# Mutations at a Nanobody Interface with Translation Initiation Factor IF-1

The target is translation initiation factor IF-1 from Limisphaerales, and the binder is a nanobody. Each chain is numbered sequentially from its first residue.

Target sequence: MPGRGQWTVDAEVIACLAPGVYRARLANGHELVAFVRGRARMNAPAWQPGDHVQVVLSAYDLSSGQIVWNQESKAL

Starting nanobody sequence: QVKLEESGGGLVQAGRSLRLSCAASEHLSSLAAMGWFRQAPGKERESVAVIFTRIDLTSYADSVKGRFTISRDNAKKTLYLQMNSLKPEDTAVYYCAAVDRKERGKASWGQGTQVTVSS

Predicted starting complex, target first:
Amino acid sequence: MPGRGQWTVDAEVIACLAPGVYRARLANGHELVAFVRGRARMNAPAWQPGDHVQVVLSAYDLSSGQIVWNQESKAL
Amino acid sequence: QVKLEESGGGLVQAGRSLRLSCAASEHLSSLAAMGWFRQAPGKERESVAVIFTRIDLTSYADSVKGRFTISRDNAKKTLYLQMNSLKPEDTAVYYCAAVDRKERGKASWGQGTQVTVSS
């Protein structure tokens, strides 16, 4: 829903910066920090460079976005 | 609050193309993002394509990738959706939406334009 100014976009992981925190690149070459929110970082997959993640991107903050990873049907 | 008006819908045969337009009441630079949504009868409204205006990032639903292209003309204050290789499942009311750069959390919507694709 665009009411919050947020869309889910695909991003390619290019580096791990810390547990649950990654530098990622969007289709147009824009780079951002893709992160797992809060305490869920301890349970998130460890993505590798070249992996694709879905990122909730705010039109109001293009420098970072939250990774959504539980859309895999086998999790949660 | 920006006003949005869609046009360009109609009845077309499968495999053909349509171009939708969305006229905005203000310069597109005042908007953080603009996009197209669609709603088929009995279905939930779904995102089709979006442009994040400040970084010129576009994103598409998987069902339309490679067939639809979102674009804009800042001088005409208009957002476009080029729809190629149309399929009957693309039949829907198409809505333009935008969010303001300064008034967070508030989307503006057009009234919609009907696209009907016959087989």

The structures are computed models, and whether a mutation helped or hurt binding was likewise predicted by computation, not tested by measurement.

## Val50→Ile with Gly105→Lys

This pair, made in the starting design as the first parent, is predicted to weaken binding. Val50, in CDR2 of the binder, lay against target Trp7, and Ile50 did the same. Gly105, in CDR3, sat at the edge of the interface near target Gly3, Arg4 and Tyr60, whereas Lys105 stayed near Gly3 only. A new positive charge in the neighborhood of target Arg4 may have been unwelcome, but the two mutations cannot be separated. The parent was unchanged.

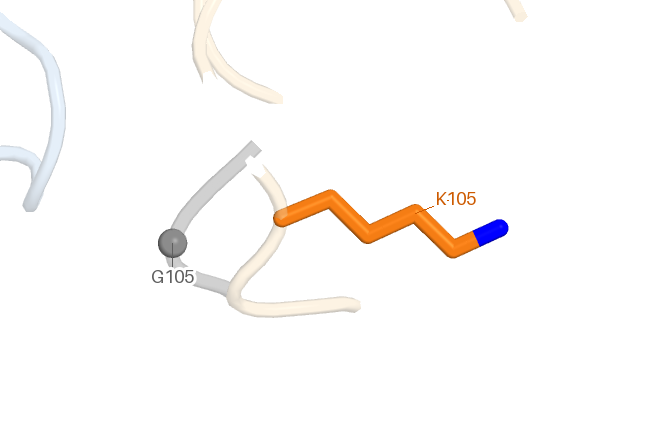
Close-up of Gly105→Lys, with the old side chain in gray and the new one in orange; no target residue, which would be blue, is close enough to be drawn. In every panel, a dashed line is a polar contact in that particular model; the text follows the consensus of the predictions, so the two can differ.

## Leu57→Lys

The predicted effect of this single CDR2 mutation is strongly negative. In the parent, binder Leu57 rested against target Leu26 and Asn28. With Lys57 the model gave no reliable placement, so there are no new contacts to compare. A likely reason is that a charged side chain is a poor substitute for a greasy one beside target Leu26. Leu57 stayed in the parent.

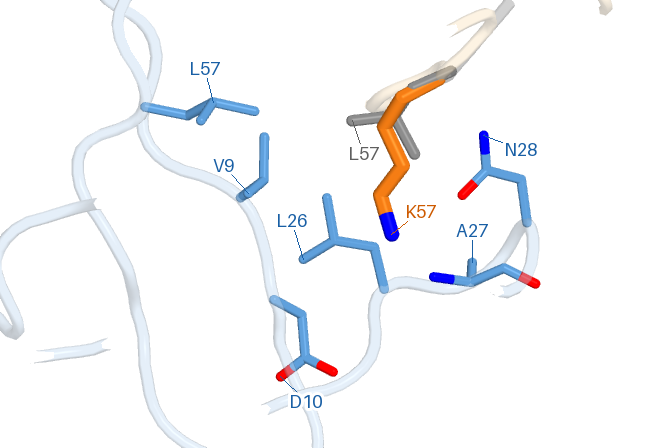
Close-up of binder Leu57→Lys, laid onto the parent's pose, with target Val9, Asp10, Leu26, Ala27, Asn28 and Leu57.

## Arg54→Lys with Arg104→Tyr

Together these mutations came out behind the parent in the prediction. Arg54, in CDR2, had only grazed target Leu62, and Lys54 made fuller contact with it. In CDR3, Tyr104 kept Arg104's place against target Tyr60. Elsewhere, binder Ala107 lost its contact with target Pro2. That loss agrees with the direction of the result, but the contacts do not show which mutation was responsible. The parent was kept.

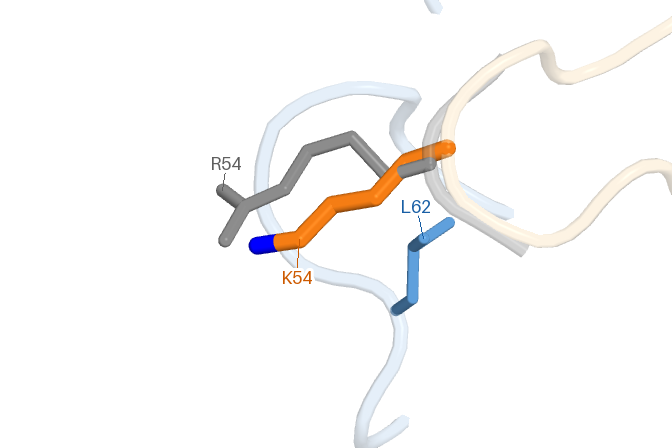
Close-up of Arg54→Lys beside target Leu62.

## Phe52→Met with Ile55→Phe

This CDR2 pair is computed to be highly unfavorable. Phe52 had touched target Trp7, Leu57 and Ala59. Ile55 had lain against His30 and Leu62, while its backbone hydrogen-bonded to Asn28. Neither new side chain could be placed with confidence. Phe55 is bulkier than Ile and may not have fitted the same space, though Met52 could equally have done the damage. The parent did not change.

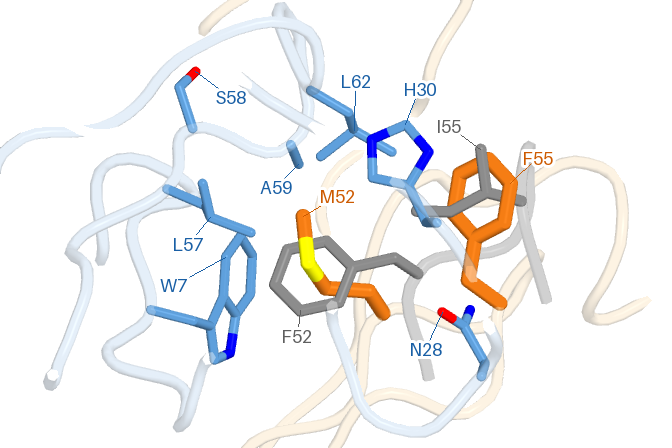
Close-up of Phe52→Met and Ile55→Phe with target Trp7, Asn28, His30, Leu57, Ser58, Ala59 and Leu62.

## Arg104→Gln

On its own, this CDR3 mutation is predicted to be harmless, leaving binding about as it was. Gln104 kept the contact with target Tyr60 that Arg104 had made. The positive charge therefore seems to matter little here, perhaps because another long, polar side chain can cover the same tyrosine. With no gain predicted, the parent kept Arg104.

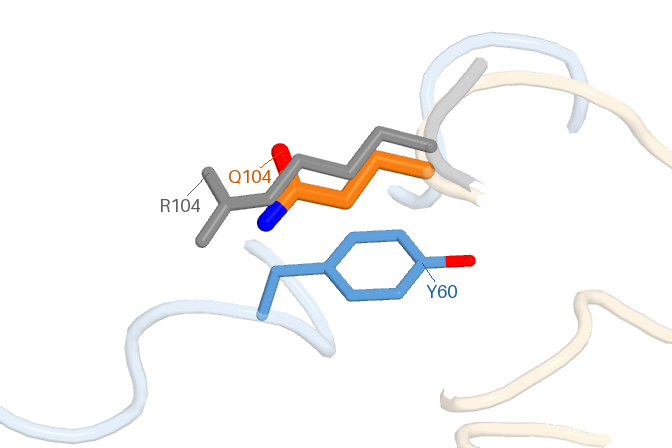
Close-up of Arg104→Gln beside target Tyr60.

## Val99→Gly with Arg104→Met

These two CDR3 mutations are predicted to weaken binding severely. Val99 had sat among target Gly5, Trp7 and Tyr60, and Arg104 against Tyr60. The model gave no trustworthy position for either replacement. Glycine has no side chain with which to fill valine's place, which is a plausible cause. Met104 cannot be cleared, however: the harmless Gln104 says nothing certain about methionine. The parent stood.

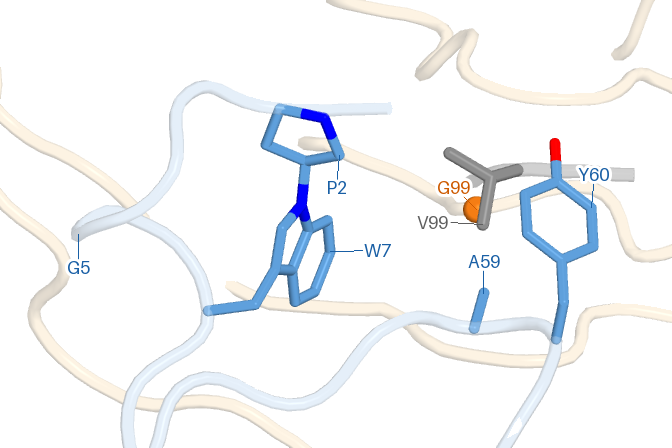
Close-up of Val99→Gly with target Pro2, Gly5, Trp7, Ala59 and Tyr60.

## Phe52→Tyr with Ser59→Arg

The prediction for this CDR2 pair is a large loss of binding. Phe52 had its contacts with target Trp7, Leu57 and Ala59, while the small Ser59 only brushed Thr8 and Val9. Both new side chains lacked a dependable pose. Arginine is far larger than serine and charged, so it may have been hard to accommodate, but Tyr52 changed at the same time. The parent was retained.

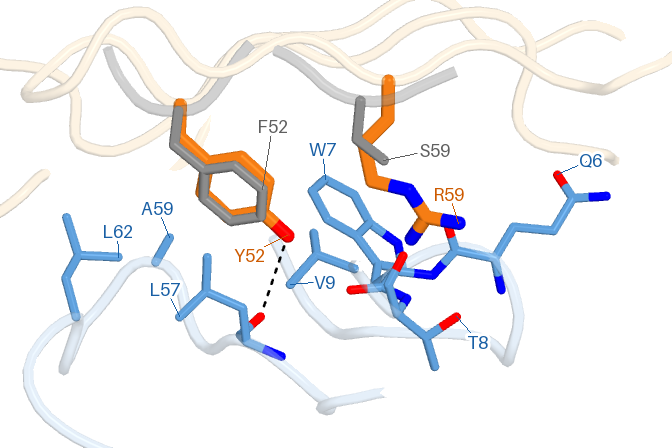
Close-up of Phe52→Tyr and Ser59→Arg with target Gln6, Trp7, Thr8, Val9, Leu57, Ala59 and Leu62.

## Ala32→Val with Phe52→Tyr

This combination is also predicted to be very harmful. Ala32, in CDR1, had touched target Ala59 and Tyr60, and Phe52 its usual trio of Trp7, Leu57 and Ala59. Neither replacement could be located reliably. Tyr52 was present in both this design and the previous one, which makes it a suspect: its added hydroxyl may not suit such hydrophobic surroundings. Suspicion is not proof, since each time it had a partner. The parent remained as before.

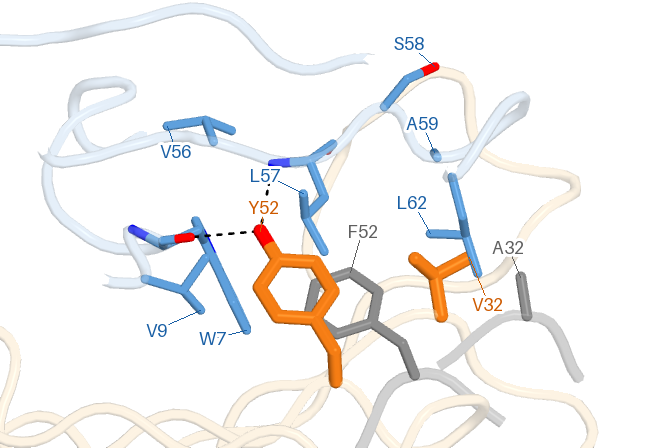
Close-up of Phe52→Tyr and Ala32→Val with target Trp7, Val9, Val56, Leu57, Ser58, Ala59 and Leu62.

## Glu103→Ile with Ala107→Leu

This CDR3 pair is predicted to strengthen binding, and the design carrying it became the new parent. Ile103 stayed loosely near target Tyr60, as Glu103 had been. Position 107 moved its contact from target Pro2 to Gly3. Nearby, the side chain of binder Arg54 gained a hydrogen bond to the backbone of Ala59, while framework Trp109 lost its contact with Pro2. Both mutations made the loop more hydrophobic, which may have helped, but how much each contributed is unknown.

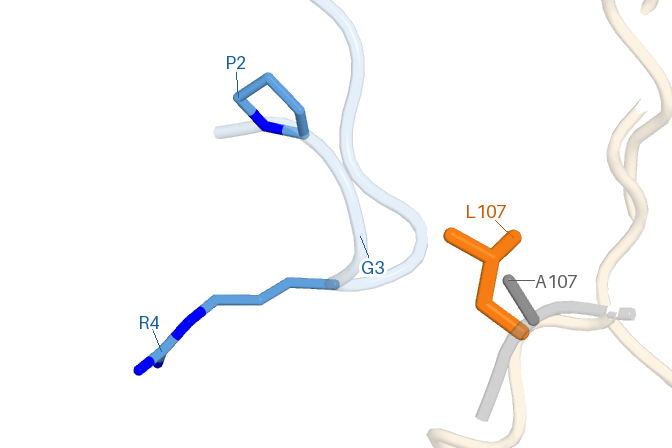
Close-up of Ala107→Leu with target Pro2, Gly3 and Arg4.

## Leu57→Phe

Made alone in the new parent, this mutation came out ahead in the prediction and was carried forward. Phe57 kept the contacts with target Leu26 and Asn28 and added one with Val9. The cost was the hydrogen bond from Arg54 to Ala59. The larger aromatic side chain probably covers more of this hydrophobic patch. Set beside the failure of Lys57, the result suggests that the position favors greasy side chains and has room for a big one.

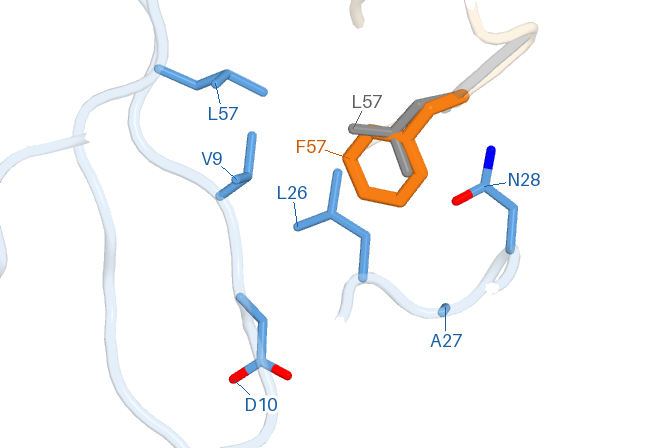
Close-up of binder Leu57→Phe with target Val9, Asp10, Leu26, Ala27, Asn28 and Leu57.

## Ser59→Val

This single CDR2 mutation is computed to be strongly unfavorable. Val59 still met target Val9, as Ser59 had in the parent. Val99 even gained a contact with Ala59, and the backbone of Gly105 a hydrogen bond to Tyr60. Against that, Phe52 lost its contact with Val9. These modest changes do not account for so large a predicted loss. The parent kept Ser59.

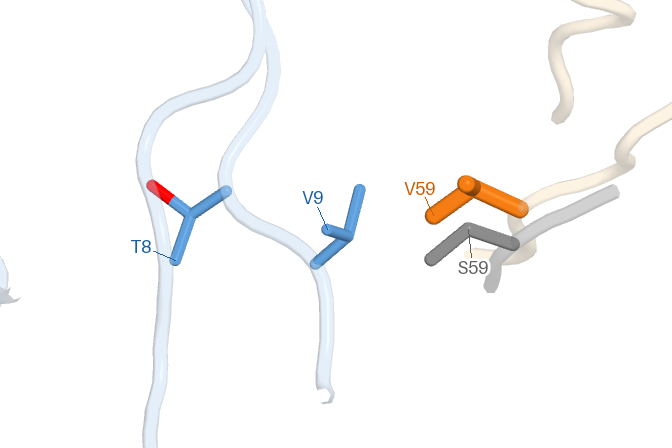
Close-up of Ser59→Val with target Thr8 and Val9.

## Ser59→Ile

A large weakening is predicted here too. Ile59 reached both target Trp7 and Val9, and Gly105 again gained its backbone hydrogen bond to Tyr60. Yet Phe37 lost its contact with Trp7, Ser47 its hydrogen bond to Trp7, and Phe52 its contact with Val9. The extra bulk may have disturbed its neighbors, so a side chain's own new contacts can be a poor guide. The parent was unaltered.

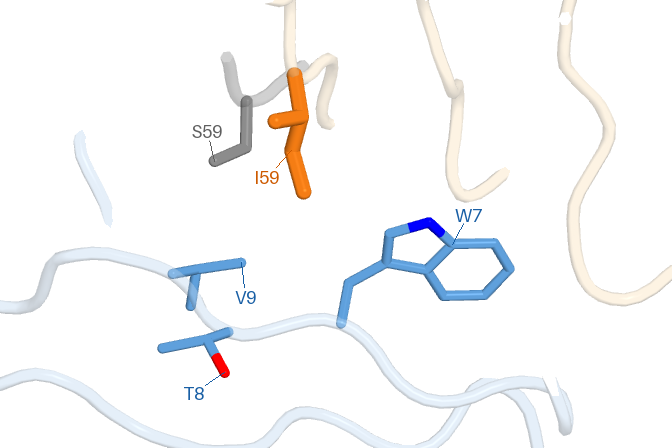
Close-up of Ser59→Ile with target Trp7, Thr8 and Val9.

## Phe52→Glu with Ser59→Trp

The predicted effect of this pair is heavily negative. In the parent, Phe52 touched target Trp7, Val9, Leu57 and Ala59, and Ser59 touched Val9. No convincing pose was found for either new residue. Glu52 would put a negative charge among mostly hydrophobic target residues, a likely penalty, but Trp59 may have contributed as well. Phe52 and Ser59 both stayed.

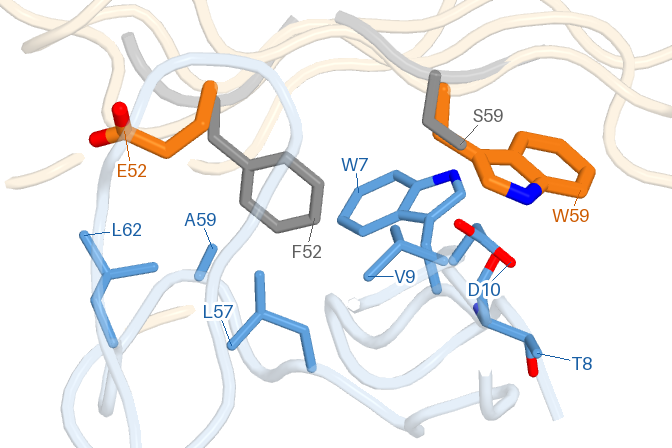
Close-up of Phe52→Glu and Ser59→Trp, laid onto the parent's pose, with target Trp7, Thr8, Val9, Asp10, Leu57, Ala59 and Leu62.

## Ile55→Thr

This lone mutation is predicted to be very harmful. Ile55 had been held by contacts with target His30 and Leu62 and by its backbone hydrogen bond to Asn28. Thr55 had no reliable placement. Threonine is smaller and more polar than isoleucine, so it probably fills the space beside Leu62 less well. The parent kept Ile55.

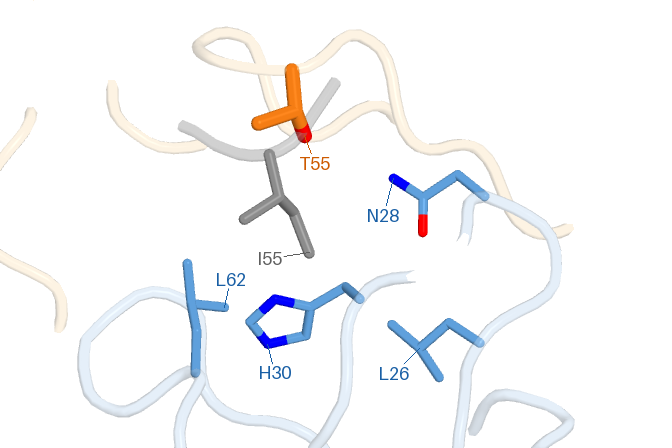
Close-up of Ile55→Thr, laid onto the parent's pose, with target Leu26, Asn28, His30 and Leu62.

## Val50→Leu

Here the prediction is again a large loss. Leu50 kept the contact with target Trp7, but three others disappeared: Ser47's hydrogen bond to Trp7, Phe52's contact with Val9 and Arg54's with Leu62. A slightly larger side chain may have been enough to unsettle this crowded region. Val50 stayed in the parent.

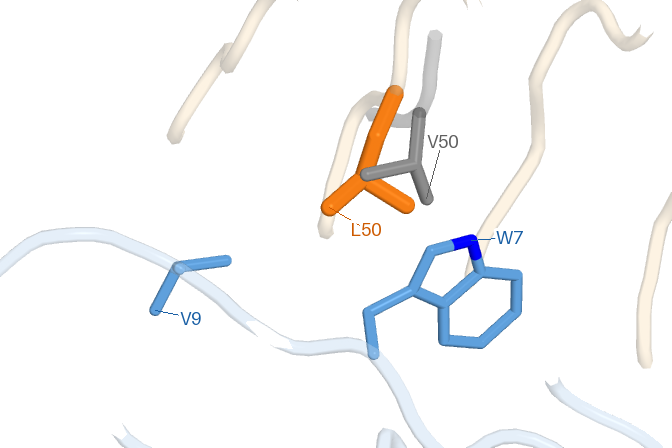
Close-up of Val50→Leu with target Trp7 and Val9.

## Ala32→Leu with Arg101→Pro

This pair is predicted to be helpful, and its design became the parent. Leu32, in CDR1, touched target Ala59 and also Tyr60, where Ala32 had touched only Ala59. In CDR3, Arg101 had been marginal near Tyr60, and Pro101 made no lasting contact. Val99 gained contacts with Trp7 and Ala59, while Ser59 lost Val9 and Asp100 lost its backbone hydrogen bond to Tyr60. Leucine's larger hydrophobic surface may explain part of the gain, but proline's share is unknown.

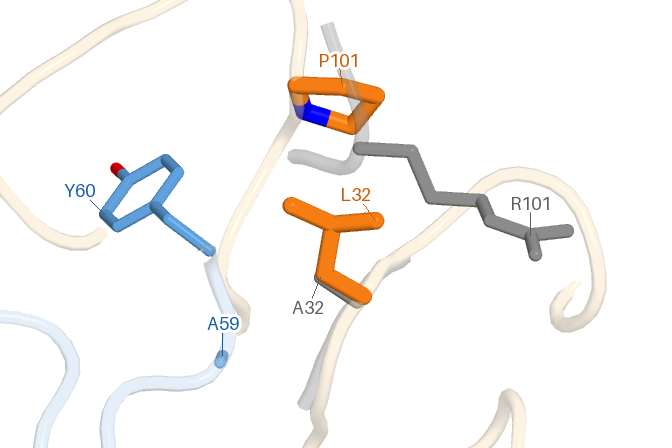
Close-up of Ala32→Leu and Arg101→Pro with target Ala59 and Tyr60.

## The final design

This last parent was the best design overall, and its binding is predicted to be far stronger than that of the starting nanobody. It carries Ala32→Leu, Leu57→Phe, Arg101→Pro, Glu103→Ile and Ala107→Leu.

Final nanobody sequence: QVKLEESGGGLVQAGRSLRLSCAASEHLSSLLAMGWFRQAPGKERESVAVIFTRIDFTSYADSVKGRFTISRDNAKKTLYLQMNSLKPEDTAVYYCAAVDPKIRGKLSWGQGTQVTVSS

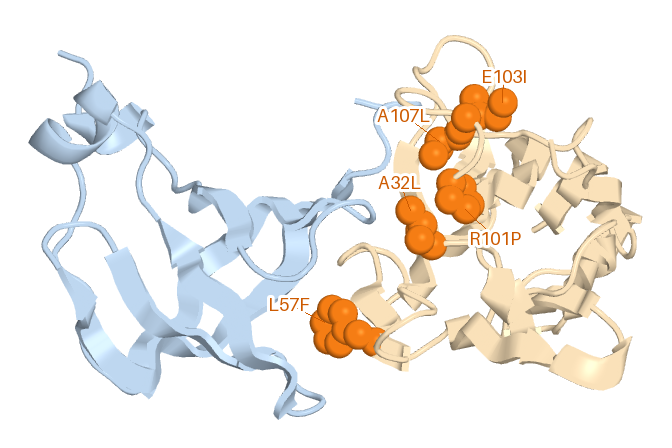
The whole final complex, with the target in pale blue, the binder in pale orange and the side chains that differ from the start as orange spheres.

## What this target wants from a binder

The predictions favor a mostly hydrophobic binding surface, centered on CDR2 and fitted closely around target Trp7.

Position 57 gives the clearest lesson, because each mutation there was made alone: Phe was favored over Leu, and Lys was strongly disfavored. It calls for a large, greasy side chain against Val9, Leu26 and Asn28. Position 55 favors Ile, beside His30 and Leu62. Thr alone was predicted to be very harmful, and Phe failed in a pair. Position 50 favors Val against Trp7. Leu alone was strongly disfavored, and Ile fared worse alongside another mutation.

Position 59 is best left as the small Ser. Val and Ile each failed alone, and Arg and Trp failed in pairs. Position 52 appears to need Phe, since Met, Tyr and Glu all came with large predicted losses, though never alone. Val99 also looks worth keeping, with the same caution.

Elsewhere there is more freedom. Position 104 accepted Gln in place of Arg, although Tyr and Met were in pairs that fell behind. Hydrophobic residues at 32, 103 and 107 belonged to favored pairs, so their separate value remains open.

The main things to avoid are charge or added polarity in the greasy CDR2 contacts, and extra bulk at positions 50 and 59. A retained or even added contact did not guarantee a better prediction: what happened to the neighboring residues mattered too.